A surface that mixes acidic and basic side chains with exposed hydrophobic ones poses a double problem: a binder has to cover the greasy patches while finding partners for the charges beside them. The target here, a DUF6883 domain-containing protein, offered such a site to a 66-residue minibinder. Every verdict on binding came from a prediction, and the structures too were computed rather than measured.

Target sequence: MKIPNNNLSFVADNKITEYLLSDIHEIGKHKADFFKRFGFDLSDVETFKYSLIQHSIDRDIEETKDSDFGIKYELKCEIKTPDDRNPCIVTVWIVENGQEEPKLVTAYPAK

Starting binder: MIEEMLRIALDEAPDPDVEEYFEKIIRENAGDKKAQGEKLIKLFDPMFDEEGMARFEKAYEEYLAQ

Structure prediction before any mutation:
Amino acid sequence: MKIPNNNLSFVADNKITEYLLSDIHEIGKHKADFFKRFGFDLSDVETFKYSLIQHSIDRDIEETKDSDFGIKYELKCEIKTPDDRNPCIVTVWIVENGQEEPKLVTAYPAK
Amino acid sequence: MIEEMLRIALDEAPDPDVEEYFEKIIRENAGDKKAQGEKLIKLFDPMFDEEGMARFEKAYEEYLAQ
């Protein structure tokens, strides 16, 4: 089962530049290490954004959680990477109450 | 209280590392609620959207008032 409205999935640029590919963010730098090893880089934020959006389109819901502001969906597994190794990750998306578009919350390596 | 702030942070950024770094900042700045808030907001700013940060700041203002 896929998340709803995944043709409208959205990833904020600062989520990538200041967190997921940041070398300085205390939590994010470990995620950046992982994603950069598979070919993502800050010189091309659009490639990472597109791969994350594609993950929301291609992957099935692993878990659904209600929150105060909407419904959160955890998706697993393979993300398309520039080096074609396509590692297993978790992406988390929220569809906020009264909104249609899934918005990326976070992404991290699966175990 | 601090528990509500952590609940909001985990709701806004369900990331395995959030609780550890939240608790570290609280502990390292014990007795200085202003420093705790400034460091937590800096940490979470790129992780939360505008509405999430507003929720967090409101809970922090309540904590600060205690």

In the starting model, the binder's first loop lay against target strand residues V92, V105, T106 and Y108, while its third helix met target E18, Y19, H25 and I27. Each variant was built on the best design so far, the incumbent, and compared with it.

The first swap, P14S, replaced a loop proline that rested on target V92 and V105. The variant was a better predicted binder and became the incumbent. Serine kept the V92 contact and hydrogen-bonded to target K72, suggesting that a small polar group suited this spot.

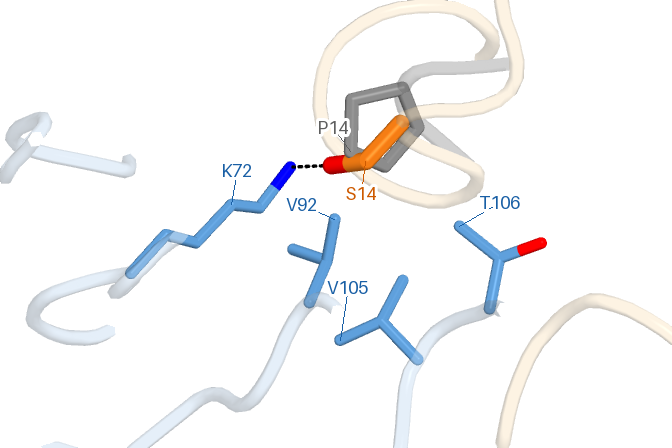
P14S near target K72, V92, V105 and T106, with the old side chain gray, the new one orange and target residues blue. Only one of the repeated predictions is pictured each time, with dashes for its possible hydrogen bonds; the text follows the consensus of the predictions, so the two can differ.

A13N+R55K changed a loop alanine that grazed target V105 and T106, and a fourth-helix arginine that paired with target D68 and lay against F69. The modelled interaction got stronger, and both swaps were kept. Asparagine hydrogen-bonded to the backbone of target V105, while lysine preserved the salt bridge and the F69 contact. The new bond may have outweighed lost links to target K72, though neither swap was tested alone.

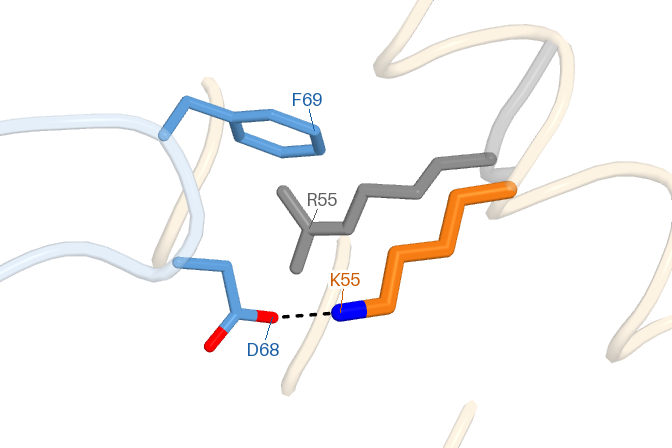
R55K beside target D68 and F69.

L43K replaced a third-helix leucine that touched target I27 and made a backbone hydrogen bond to target H25. It was computed to be strongly unfavorable. The binder could no longer be placed reliably, perhaps because a charged side chain made poor cover for the hydrophobic isoleucine.

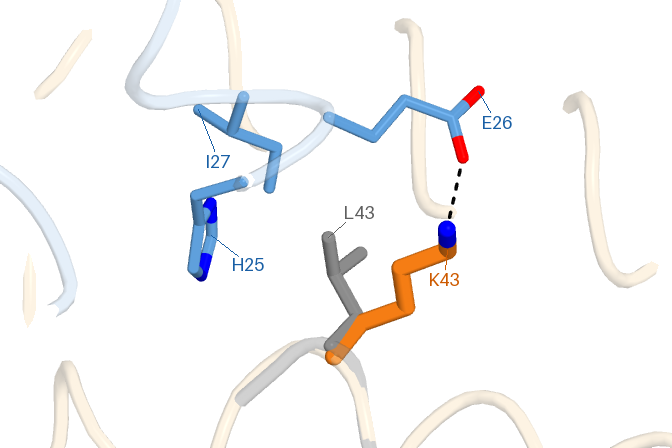
L43K with target H25, E26 and I27.

G52F put a ring on a fourth-helix glycine that had only brushed target F69. The result was a far poorer predicted binder. The two rings did meet, but binder D11 and N13 lost their hydrogen bonds to target S67 and V105, so the bulk may have disturbed the fit nearby.

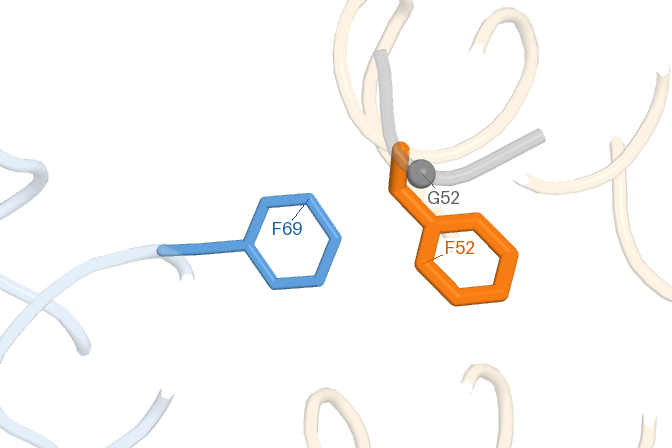
G52F next to target F69.

E19R+F56Y altered residues in the second and fourth helices, neither in steady contact with the target. The modelled interaction got much weaker. The new side chains found no lasting partners either, yet salt bridges from binder D49 to target K103 and binder K55 to target D68 disappeared. Any effect was presumably indirect.

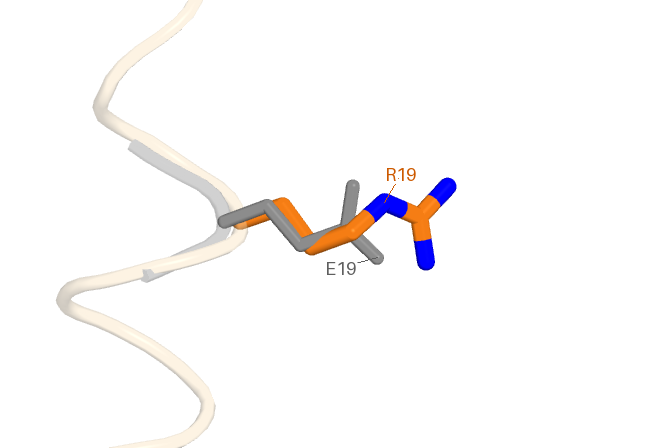
E19R, with no target residue close enough to draw.

D17E lengthened a second-helix aspartate that lay against target I27 and formed a salt bridge with target K31. The swap was expected to hurt. Glutamate kept both contacts and hydrogen-bonded to target H30, but binder Y21 lost its own bond to that histidine, possibly a poor trade.

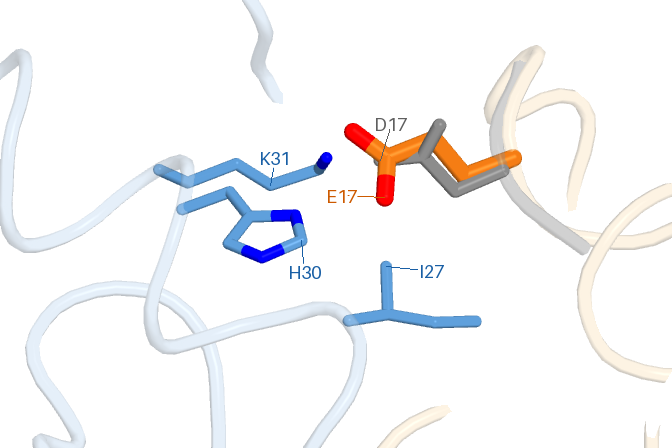
D17E among target I27, H30 and K31.

L10E+D17E combined that swap with a change to a first-helix leucine at the fringe of target K72. This variant was also a poorer predicted binder. Binder E10 scarcely reached the lysine, and E17 retained the aspartate's partners. The contacts offered no clear explanation, although the outcome resembled that of D17E alone.

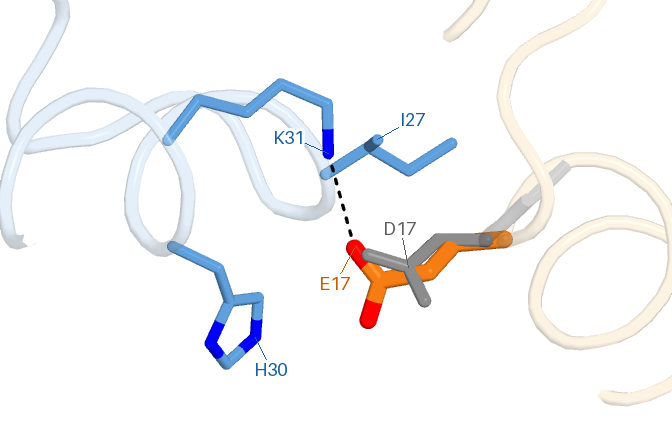
D17E, from L10E+D17E, near target I27, H30 and K31.

E12A trimmed a first-helix glutamate that leaned on target F69. It was computed to be favorable and was carried forward. Alanine itself made little contact, but binder D11 now reached F69 and regained a salt bridge with target K72, to which binder S14 again hydrogen-bonded. Removing a long acidic side chain may have let its neighbors settle.

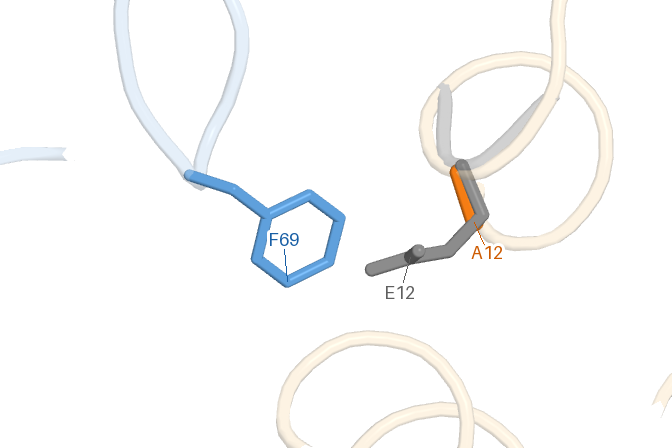
E12A beside target F69.

L10E+E51A revisited the leucine near target K72 and shortened a fourth-helix glutamate that touched target F69 close to the acidic target E96. The modelled interaction got stronger, and the incumbent took on both swaps. Alanine kept the F69 contact, binder E10 stayed peripheral, and binder N13 gained a hydrogen bond to target Y19. Relief of charge repulsion was a plausible cause, but E51A was never isolated.

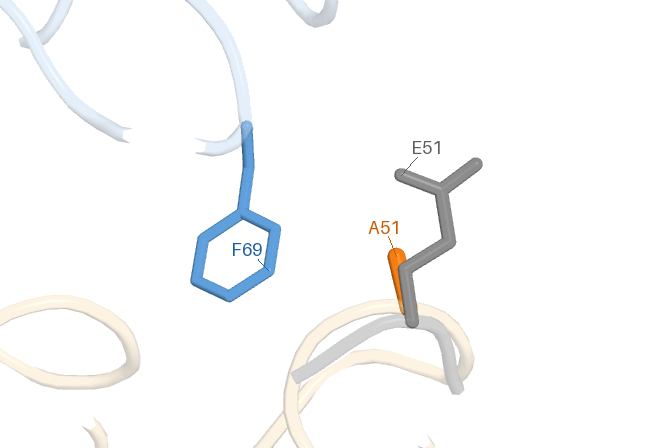
E51A next to target F69.

D17V replaced the aspartate paired with target K31 by a branched hydrophobic residue. This was expected to hurt badly. Valine lay against target I27, but the salt bridge was gone, as were hydrogen bonds from binder N13 and Y21. Hydrophobic contact apparently could not stand in for the charge pair.

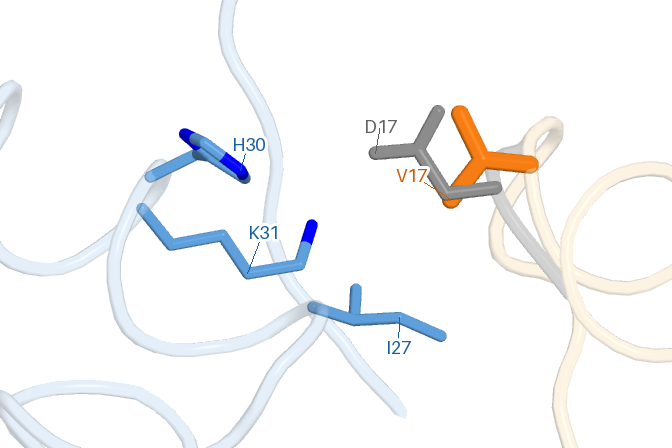
D17V among target I27, H30 and K31.

D11V+P46W changed a first-helix aspartate bonded to target S67, K72 and the D68 backbone, and a third-helix proline seated on target E18 and H25. The variant was a much poorer predicted binder. Tryptophan spread across target K15, E18, Y19 and H25, while valine kept none of the aspartate's bonds and the binder shifted position. Either the lost polar network or the added bulk could have been responsible.

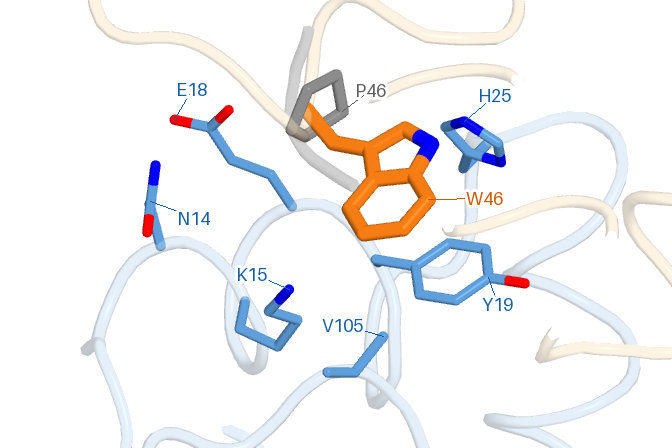
P46W with target K15, E18, Y19 and H25 among the residues drawn.

P46G+D49I took the same proline off target E18 and H25 and replaced a loop aspartate lying near target E96. The pair was computed to be highly unfavorable. Isoleucine reached target F69 and I94, but glycine made almost no contact, and binder N13 lost its hold on target Y19 and V105. Losing the proline's shape and rigidity may have cost more than the isoleucine offered.

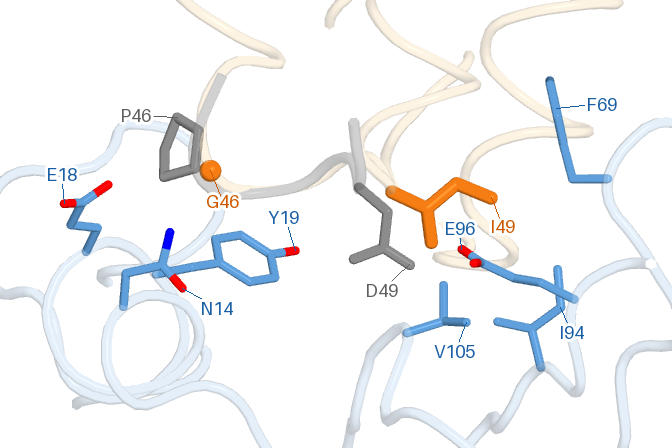
D49I and P46G, with target residues including E18, Y19, F69, I94 and E96.

S14D+P46S exchanged the loop serine that contacted target K72 and V92, together with that proline. The modelled interaction weakened sharply. Aspartate formed salt bridges with target K65 and K72, whereas the new serine touched target E18 but not H25. The missing proline was again a suspect, though the two effects could not be separated.

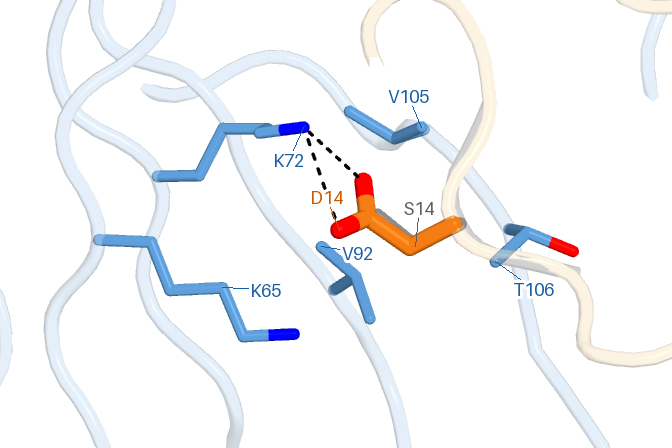
S14D near target K65, K72, V92, V105 and T106.

D11N neutralized the aspartate that engaged target S67, D68, F69 and K72. It gave a far poorer predicted binder. Asparagine kept the backbone hydrogen bonds but lost the S67 hydrogen bond and the K72 salt bridge. The carboxylate therefore seemed worth having, even beside the like charge of target D68.

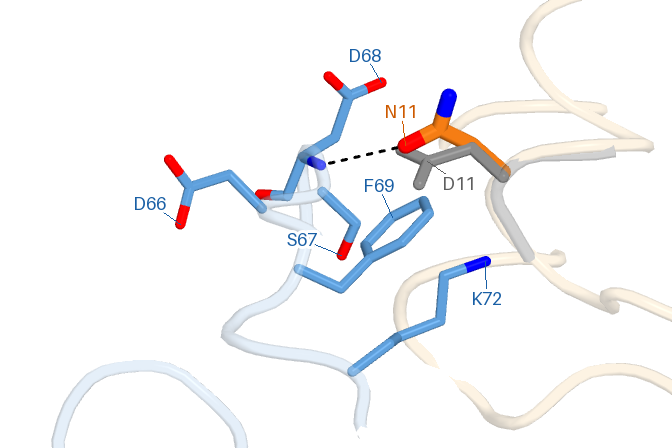
D11N with target D66, S67, D68, F69 and K72.

D17E was then tried on the current incumbent, where the aspartate still paired with target K31. It was computed to be unfavorable. Glutamate held the salt bridge, touched target I27 and took over the hydrogen bond to target H30 from binder Y21. Length, as well as charge, appeared to matter here.

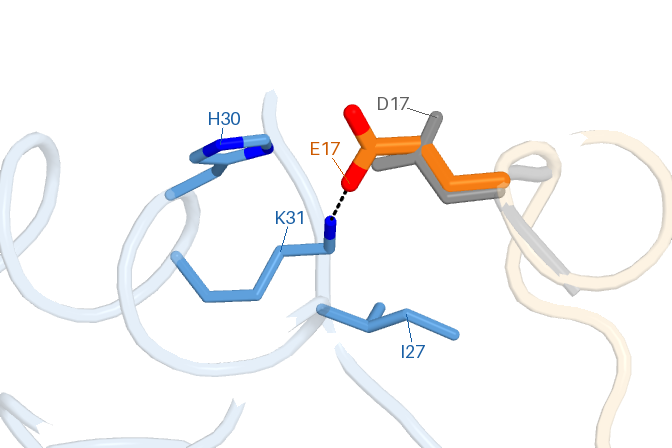
D17E beside target I27, H30 and K31.

P16Y replaced the loop proline resting on target Y108. The swap was expected to hurt considerably. Tyrosine still met Y108, but neighboring binder D17 lost its salt bridge with target K31, suggesting that proline had helped to shape the loop.

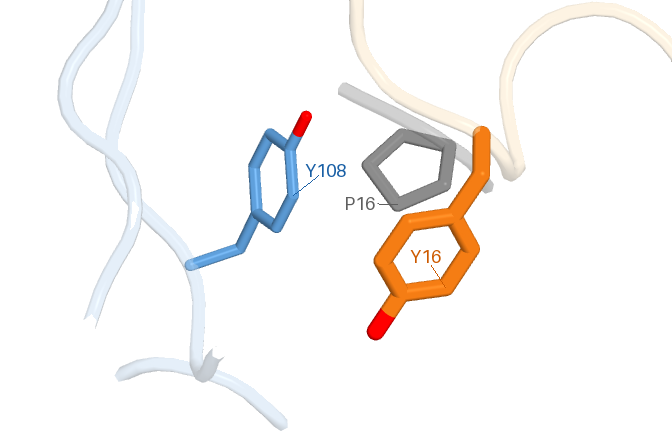
P16Y next to target Y108.

P46E+K55I changed the proline on target E18 and H25 and the lysine that paired with target D68 beside F69. The modelled interaction got far weaker, and no dependable placement of the binder emerged. An acid facing target E18 and the removal of a salt bridge could both have contributed.

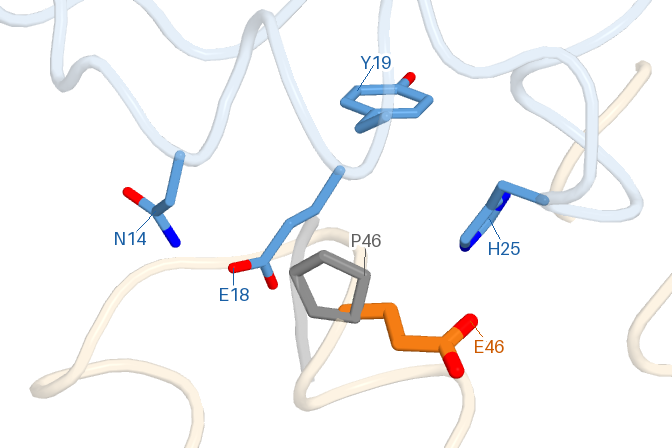
P46E, laid onto the earlier design's pose, near target N14, E18, Y19 and H25.

The best design overall was the incumbent carrying L10E+E12A+A13N+P14S+E51A+R55K, a far better predicted binder than the start, with a confidently modelled interface.

Final binder: MIEEMLRIAEDANSDPDVEEYFEKIIRENAGDKKAQGEKLIKLFDPMFDEAGMAKFEKAYEEYLAQ

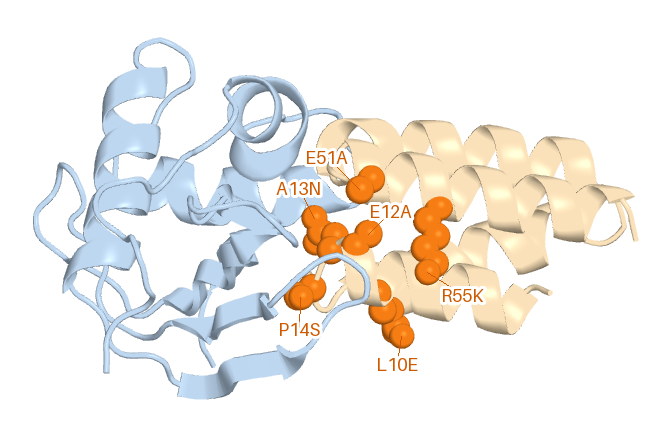
The final complex, with the target pale blue, the binder pale orange and side chains that differ from the start as orange spheres.

The predictions favored short polar side chains in and around the binder's first loop: aspartate at 11 for target S67 and K72, serine at 14 for target K72, and aspartate at 17 for target K31. Binder N13, which arrived in a paired swap, and the untested D15 extended that network to target Y19. Nonpolar contact came from binder P16 on target Y108, and from binder L43, P46 and the untested M47 around target H25. Every replacement of P46 fared badly, though always alongside another swap.

Near target F69, the predictions favored alanine at binder position 12 and glycine at 52, and the best design also had alanine at 51 and a base at 55 facing target D68. They argued against bulk at 52, lysine at 43, tyrosine at 16, a longer acid at 17, and loss of the charge at 11 or 17. Added contact tended to go unrewarded when it came at the expense of existing hydrogen bonds and salt bridges.